# A nanobody against ribosomal protein uL23

An aspartate, next to last in the chain, is the most distinctive residue of this site on large ribosomal subunit protein uL23 from Herpetosiphon aurantiacus. It lies with two glutamates in an acidic helical stretch, beside a hydrophobic patch bordered by a histidine and an arginine.

Target sequence: MNAHDIIIRPVITEKNTALMEEGKYTFEVAQEANKPMIKAAVQQIFNVNVKAVNTMNVKGKLKVRRTRNGQQSGYSRSWKKAIVTLAPGERIEIFEDL

Starting nanobody: QVQLQESGGGLVQAGGSLRLSCAASGQTSSLKSMGWFRQAPGKEREFVALITLRRGRAYYADSVQGRFTISRDNAETTVYLQMNSLKPEDTAVYYCAASREVWPRRTEDVDYWGQGTQVTVSS

In silico complex, binder last:
């Protein structure tokens, strides 16, 4: 599993925007990725030094909507979130384009 | 809806150079990135390069880093791929890609594809 298969996309929310001031960057990552894999992948892709990685699963939520053809229901997808803490003074610039 | 038109492919000897162009037209204001993928015969389509449209940040596959340069025209939604030091392994159909995402590294992240242009590198 190569670095580009491990890191799926950068994620930005109002909550994690504040984390970026602390050098913490949020990614969606592959479900099978562990912390050492994520650290190595971020360092390779973005050419930065990673101090810490925290992961969590974000649970899908039930969605129900009504349409003219009847009621539809389903779950939003679950995904694995990683919060990556960079060494001081380092930044991941792709987040400025989000 | 967005249309992508590629140009610049062809036949070149190993060590040579080619420059690909891709012009986007239509409702391009929703695009956040453009780039290139390639597909060699019998292989899956793979990422080559992308550039973000807001700030012009470029990202490359490891296999082309240092040899290929992606750039864009600020006045128009046109991107270029300068391919230097070409190798026979670079032979593929090259596809322009455009996305409403900033970092579309996978084919499922691409919203619009061009028709493809053949690049052939002879030894």
């Amino acid at each position: 599993m190569n670095a580009h298969d491990i890191i799926i996309r950068p994620v930005i929310t109002e909550k994690n925007t504040a984390l970026m001031e602390e050098g913490k960057y949020t990614f969606e990552v592959a479900q099978e990725a562990n912390k050492p894999m994520i650290k190595a992948a971020v360092q390779q892709i973005f050419n930065v030094n990673v101090k810490a990685v925290n992961t969590m699963n974000v649970k899908g939520k039930l969605k129900v909507r009504r349409t003219r053809n009847g009621q539809q229901s389903g779950y939003s997808r679950s995904w694995k979130k990683a919060i990556v803490t960079l060494a001081p003074g380092e930044r991941i610039e792709i987040f400025e384009d989000l | 809806q967005v249309q992508l038109q590629e140009s610049g492919g062809g036949l070149v000897q190993a060590g040579g150079s080619l420059r690909l162009s891709c012009a986007a037209s239509g409702q391009t204001s929703s695009l956040k990135s453009m780039g290139w993928f390639r597909q060699a015969p019998g292989k899956e389509r793979e990422f080559v390069a992308l550039i973000t449209l807001r700030r012009g940040r470029a990202y490359y596959a490891d296999s082309v880093q240092g040899r290929f340069t992606i750039s864009r025209d600020n006045a128009e939604t046109t991107v270029y791929l300068q391919m230097n030091s070409l190798k026979p392994e670079d032979t593929a159909v090259y596809y322009c890609a455009a996305s409403r995402e900033v970092w579309p590294r996978r084919t499922e992240d691409v919203d619009y594809w061009g028709q493809g242009t053949q690049v052939t590198v002879s030894s």

All structures were predictions, and every change in binding came from a computational model rating those interfaces, not from measurement. Numbering is sequential along each chain and follows no antibody scheme.

In the starting model, the nanobody's CDR2 faced the target's E93, E96 and D97. CDR3 reached over the target's I45, F46 and I94 toward H4 and R9. Each variant was made from the current lead, initially this design, and compared with it.

## 1. T52H

T52H in CDR2 was predicted to weaken binding sharply. The nanobody's threonine had rested against the target's D97 and hydrogen-bonded to it. The variant could not be placed reliably, so its contacts were unknown, but an imidazole may have been too bulky for that close approach.

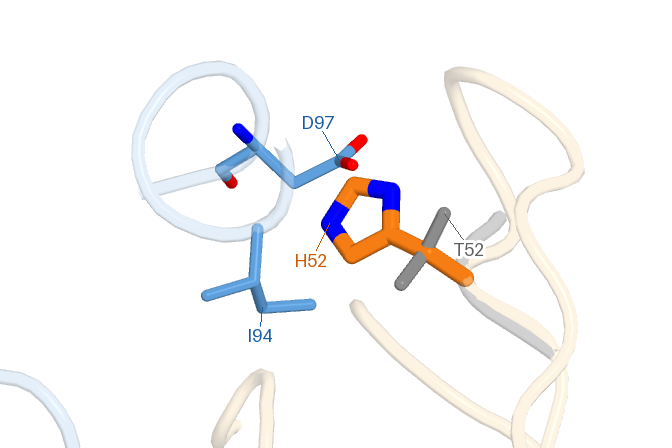
T52H laid onto the earlier design's pose near target I94 and D97, with the old side chain gray, the new one orange and target residues blue. In every panel, a dashed line is a polar contact in that particular model; the text follows the consensus of the predictions, so the two can differ.

## 2. T52D/R54W

With T52D/R54W, both in CDR2, predicted affinity fell steeply. The nanobody's R54 had only grazed the target's E96 and D97, while T52 bonded directly to D97. No dependable complex emerged. Adding a carboxylate and removing a positive charge beside an acidic surface could both have hurt, and the two effects could not be separated.

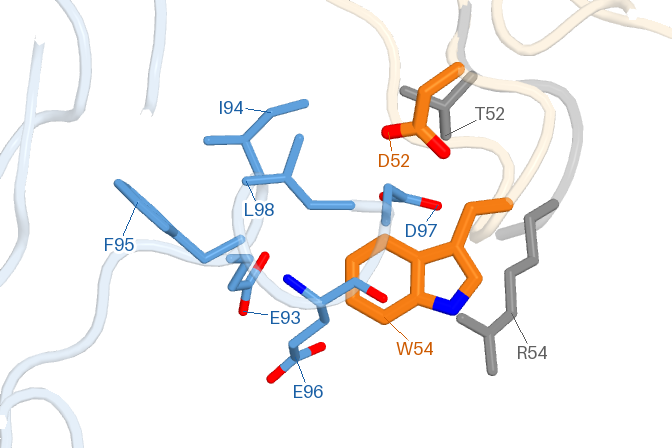
T52D/R54W superimposed on the earlier design's pose, with target residues E93 through L98.

## 3. Y59W/E101Y

Y59W/E101Y underperformed in silico. The nanobody's Y59, in CDR2, had lain against the target's F46 and I94, and E101, in CDR3, had formed a salt bridge with the target's R9. The variant's position was uncertain. The larger ring may have fitted poorly, or the loss of the charge pair may have been responsible.

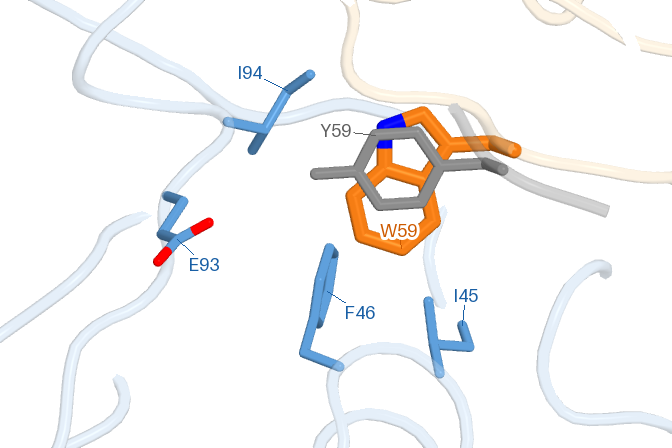
Y59W with target I45, F46, E93 and I94.

## 4. T52S

Serine in place of the nanobody's T52 was inferior by the score. It retained a hydroxyl that could in principle bond to the target's D97, yet gave no trustworthy binding geometry. I inferred that threonine's methyl group also mattered, perhaps by filling space or orienting the hydroxyl.

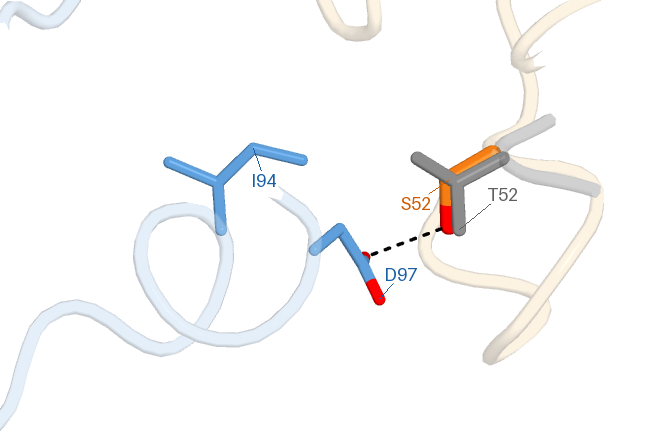
T52S beside target I94 and D97.

## 5. R106W

R106W in CDR3 was predicted to impair binding. The nanobody's arginine had sat close to the target's R9, so removing it might have relieved repulsion between like charges. The contacts did not explain the outcome, and the model could not settle on a placement for the variant.

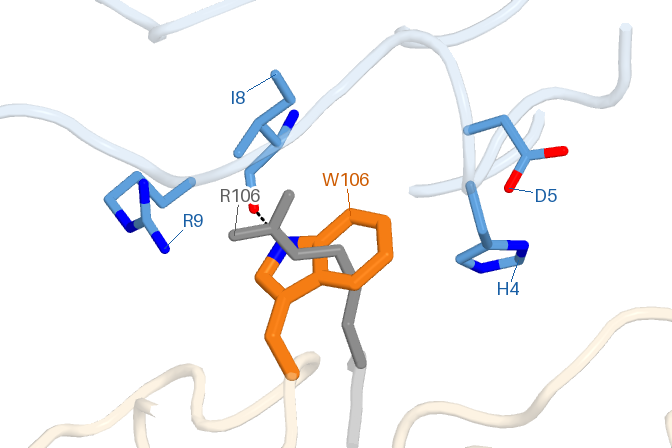
R106W near target H4, D5, I8 and R9.

## 6. T52A

Predicted affinity fell with T52A. Alanine lacked both the hydroxyl that had bonded to the target's D97 and some of the bulk that had touched it. The complex was left unresolved, but the result suggested that a small side chain alone was not enough at this CDR2 position.

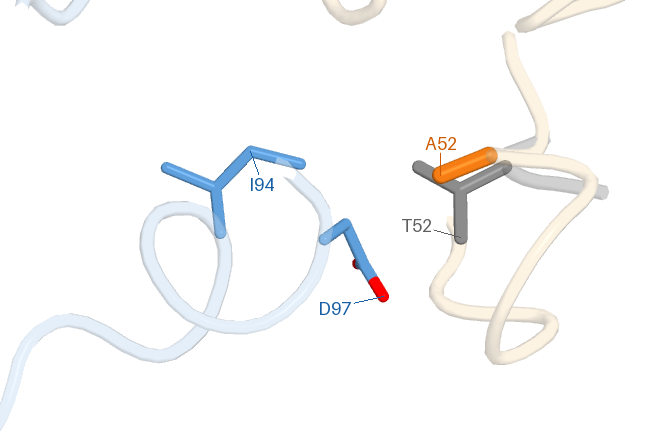
T52A next to target I94 and D97.

## 7. R55H/R105H

R55H/R105H outperformed the starting design in silico and became the current lead. In CDR2, H55 kept the arginine's contacts with the target's E96 and D97, including a backbone hydrogen bond to D97, and added a further hydrogen bond to that aspartate.

In CDR3, R105 had touched and hydrogen-bonded to the target's H4. H105 bonded to the backbone of target H4 and I7 and rested against H4 and I8, while the nanobody's W103 also gained contact with H4. Compact imidazoles may have suited these short-range bonds better than long, flexible arginines, though neither replacement was tested alone.

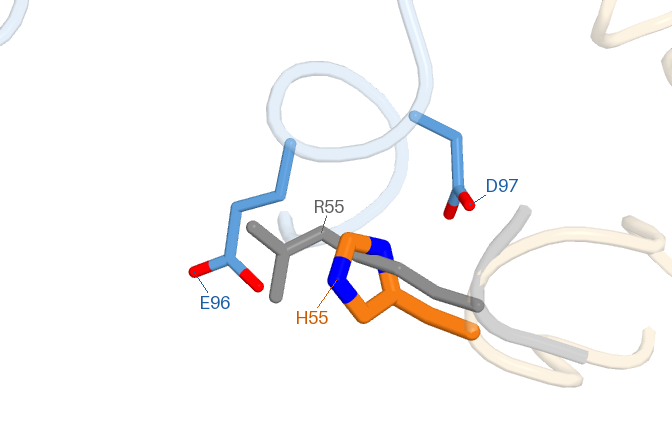
R55H with target E96 and D97.

## 8. Y59H/V102D

Y59H/V102D was far inferior to the current lead by the score. The nanobody's Y59 had covered the target's F46 and I94, and V102, in CDR3, had nestled against the target's I94, D97 and L98. There was no reliable complex to inspect. Both replacements put more polar groups on hydrophobic surface, and the aspartate might also have repelled D97.

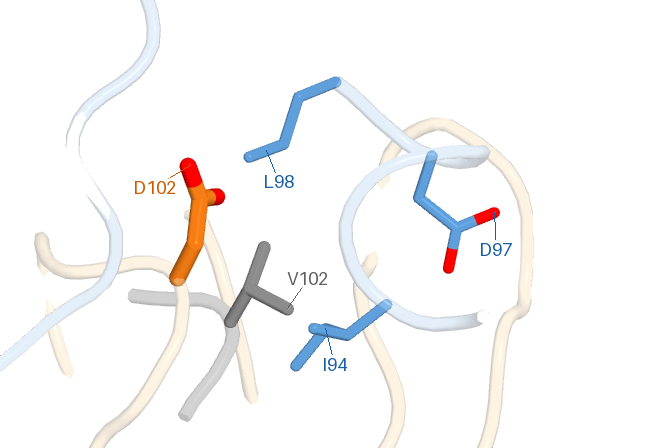
V102D among target I94, D97 and L98.

## 9. Y59R

Y59R was predicted to impair binding severely. It exchanged the aromatic ring lying on the target's F46 and I94 for a flexible, charged side chain, and the pose became uncertain. Although acidic target residues were nearby, this CDR2 position apparently needed to cover nonpolar surface.

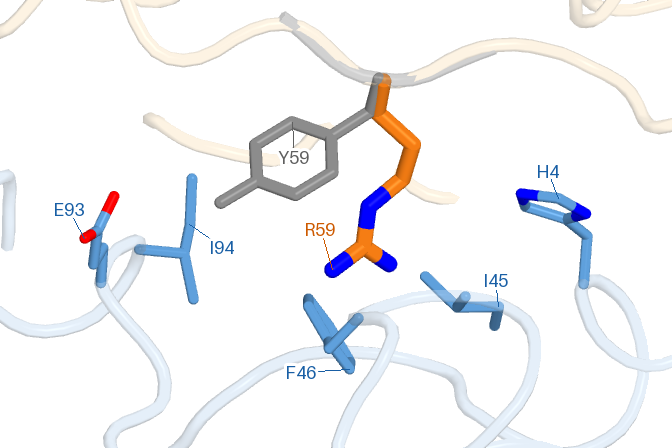
Y59R overlaid on the earlier design's pose, with target H4, I45, F46, E93 and I94.

## 10. T52I

T52I underperformed by a wide margin in silico. Isoleucine preserved threonine's branching but was larger and could not hydrogen-bond to the target's D97 through its side chain. No convincing pose was found. Taken together, the variants at nanobody position 52 suggested a need for both threonine's shape and its hydroxyl.

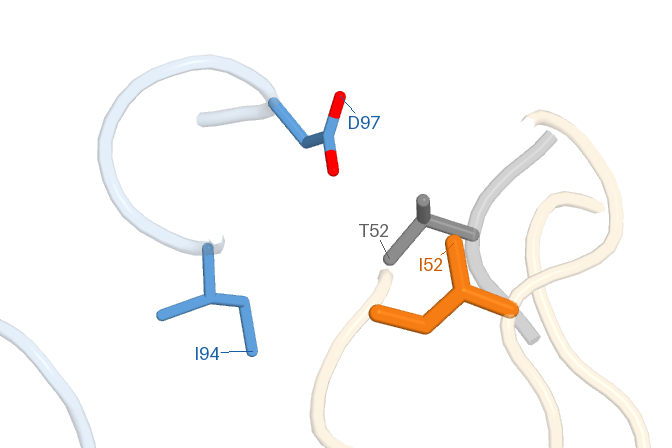
T52I alongside target I94 and D97.

## 11. R57Y

Predicted affinity rose with R57Y in CDR2, and this variant became the current lead. The arginine had touched the target's E93 and formed salt bridges with E93, E96 and D97. The tyrosine lay against those same residues and hydrogen-bonded to E96. Elsewhere in the nanobody, W103 regained contact with the target's R9 and I94, while H55 lost touch with E96.

Exposed salt bridges often contribute little because their partners must shed water. A broad ring with a hydroxyl may have matched this acidic surface better than a positive charge did.

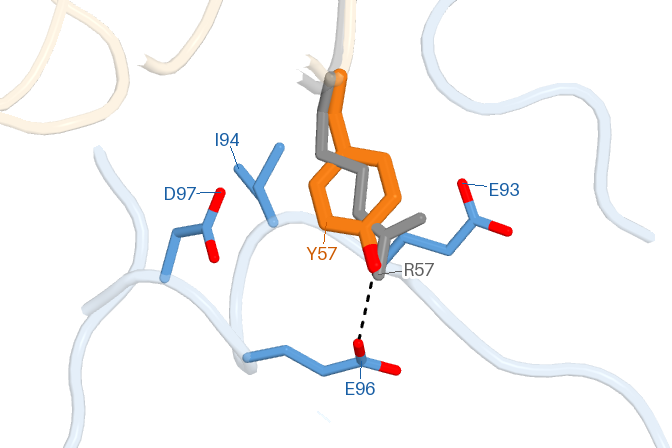
R57Y with target E93, I94, E96 and D97.

## 12. H55T

H55T was predicted to weaken binding greatly. Threonine still touched and hydrogen-bonded to the target's D97, but the backbone hydrogen bond to that residue disappeared. The nanobody's Y57 also lost contact with D97, and W103 with the target's H4.

There were gains: the nanobody's R54 bonded to the target's E96 backbone and formed a salt bridge with D97, and E101 paired with the target's R9. These did not compensate. The backbone bond, which both arginine and histidine had allowed at position 55, may have helped seat CDR2.

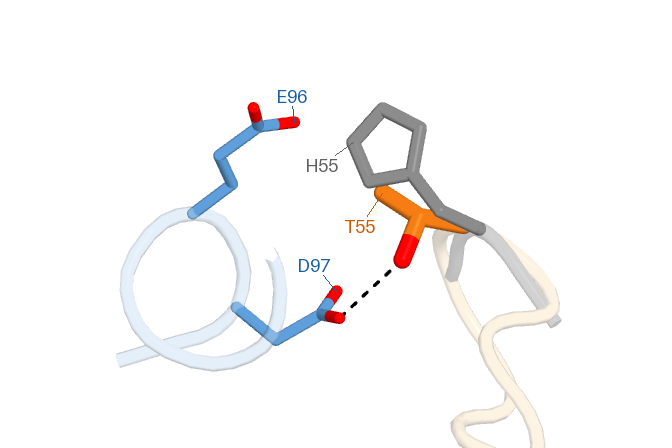
H55T beside target E96 and D97.

## 13. V102W/D109G

The CDR3 variant V102W/D109G fell far below the current lead by the score. The nanobody's V102 had touched the target's D97 and L98, and D109 had formed a salt bridge with the target's R9. The variant had no well-defined placement. Tryptophan may have crowded the valine's space, while glycine removed a charge pair and could have loosened the loop. Either might account for the decline.

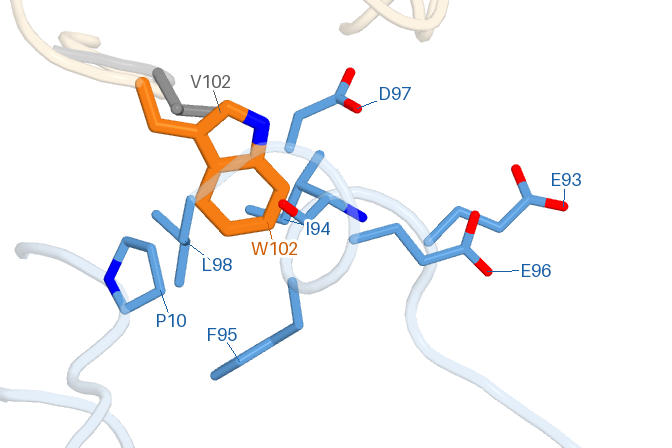
V102W laid onto the earlier design's pose, with target P10 and E93 through L98.

## 14. W103Y

W103Y in CDR3 was predicted to strengthen binding and was carried forward as the current lead. Tryptophan had spread across the target's H4, I7, R9, P10, I45, F46 and I94. Tyrosine gave up R9 and F46, kept the others, reached I8 and added a hydrogen bond to H4.

The nanobody's Y59 also gained contact with the target's I45, and the backbone of framework residue Y60 bonded to the target's H4. The smaller ring may have let the surfaces settle together while supplying a polar group at the edge of the hydrophobic patch.

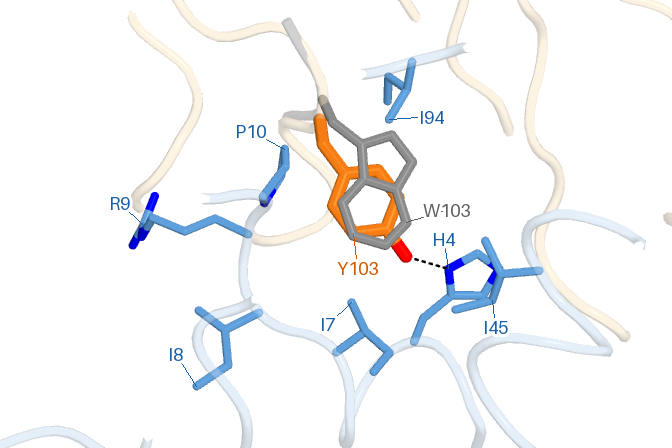
W103Y surrounded by target H4, I7, I8, R9, P10, I45 and I94.

## 15. V102K

With V102K, predicted affinity dropped sharply. The nanobody's valine had fitted against the target's I94, D97 and L98. Lysine might have paired with D97, but the model found no secure arrangement. A long, charged side chain was probably a poor match for the space beside I94 and L98.

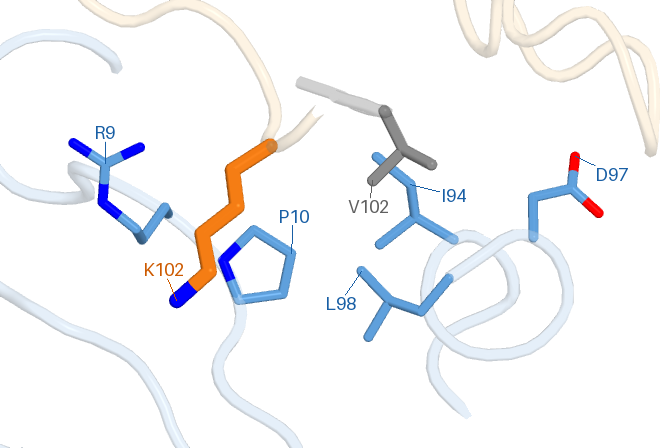
V102K superimposed on the earlier design's pose, with target R9, P10, I94, D97 and L98.

## 16. V102L

V102L underperformed the current lead in silico. Leucine touched the same target residues as valine, I94, D97 and L98, so the contacts alone did not explain the loss. Valine's shorter, β-branched shape may have suited the space or the CDR3 conformation better.

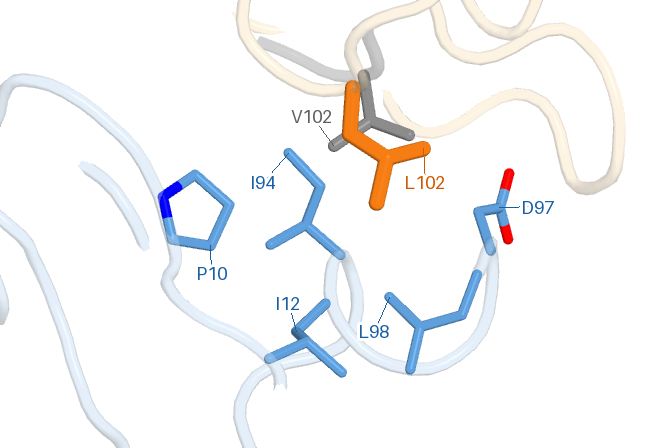
V102L with target P10, I12, I94, D97 and L98.

## The final design

The best design overall was the lead from variant 14, carrying R55H/R57Y/W103Y/R105H. It was far superior to the starting nanobody by the score, and its interface was predicted with confidence.

Final nanobody: QVQLQESGGGLVQAGGSLRLSCAASGQTSSLKSMGWFRQAPGKEREFVALITLRHGYAYYADSVQGRFTISRDNAETTVYLQMNSLKPEDTAVYYCAASREVYPHRTEDVDYWGQGTQVTVSS

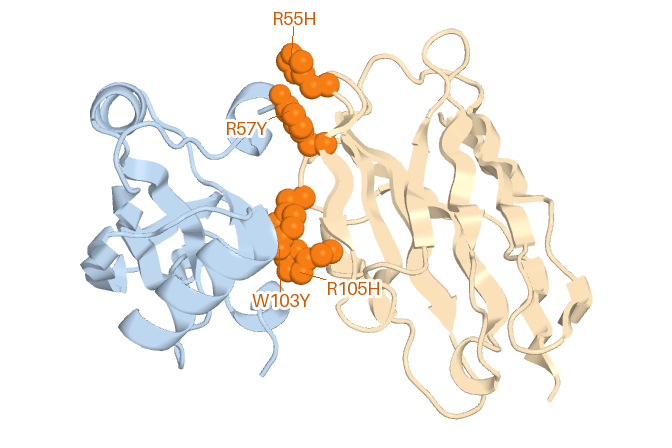
The whole final complex, with the target pale blue, the nanobody pale orange and the side chains that differ from the start as orange spheres.

## What this target wants from a binder

At the target's acidic stretch, the predictions favored close-fitting hydrogen-bonding residues in CDR2: threonine at 52 and histidine at 55 against D97, and tyrosine at 57 across E93, E96 and D97. Positive charge was not required at 55 or 57.

Over the hydrophobic patch, they favored the nanobody's Y59 on target I45, F46 and I94, a compact valine at 102 beside target I94 and L98, and tyrosine over tryptophan at 103. The target's H4 received hydrogen bonds from nanobody Y103, H105 and the Y60 backbone, and touched framework F47, although H105 was only ever introduced together with H55.

The final model also retained salt bridges from nanobody E101 and D109 to target R9, and a hydrogen bond from nanobody D62 to target Q44, none of them tested in isolation. The predictions argued against replacing the nanobody's T52, putting threonine at 55 or tryptophan at 106, introducing charge at 59 or 102, and enlarging the side chain at 102.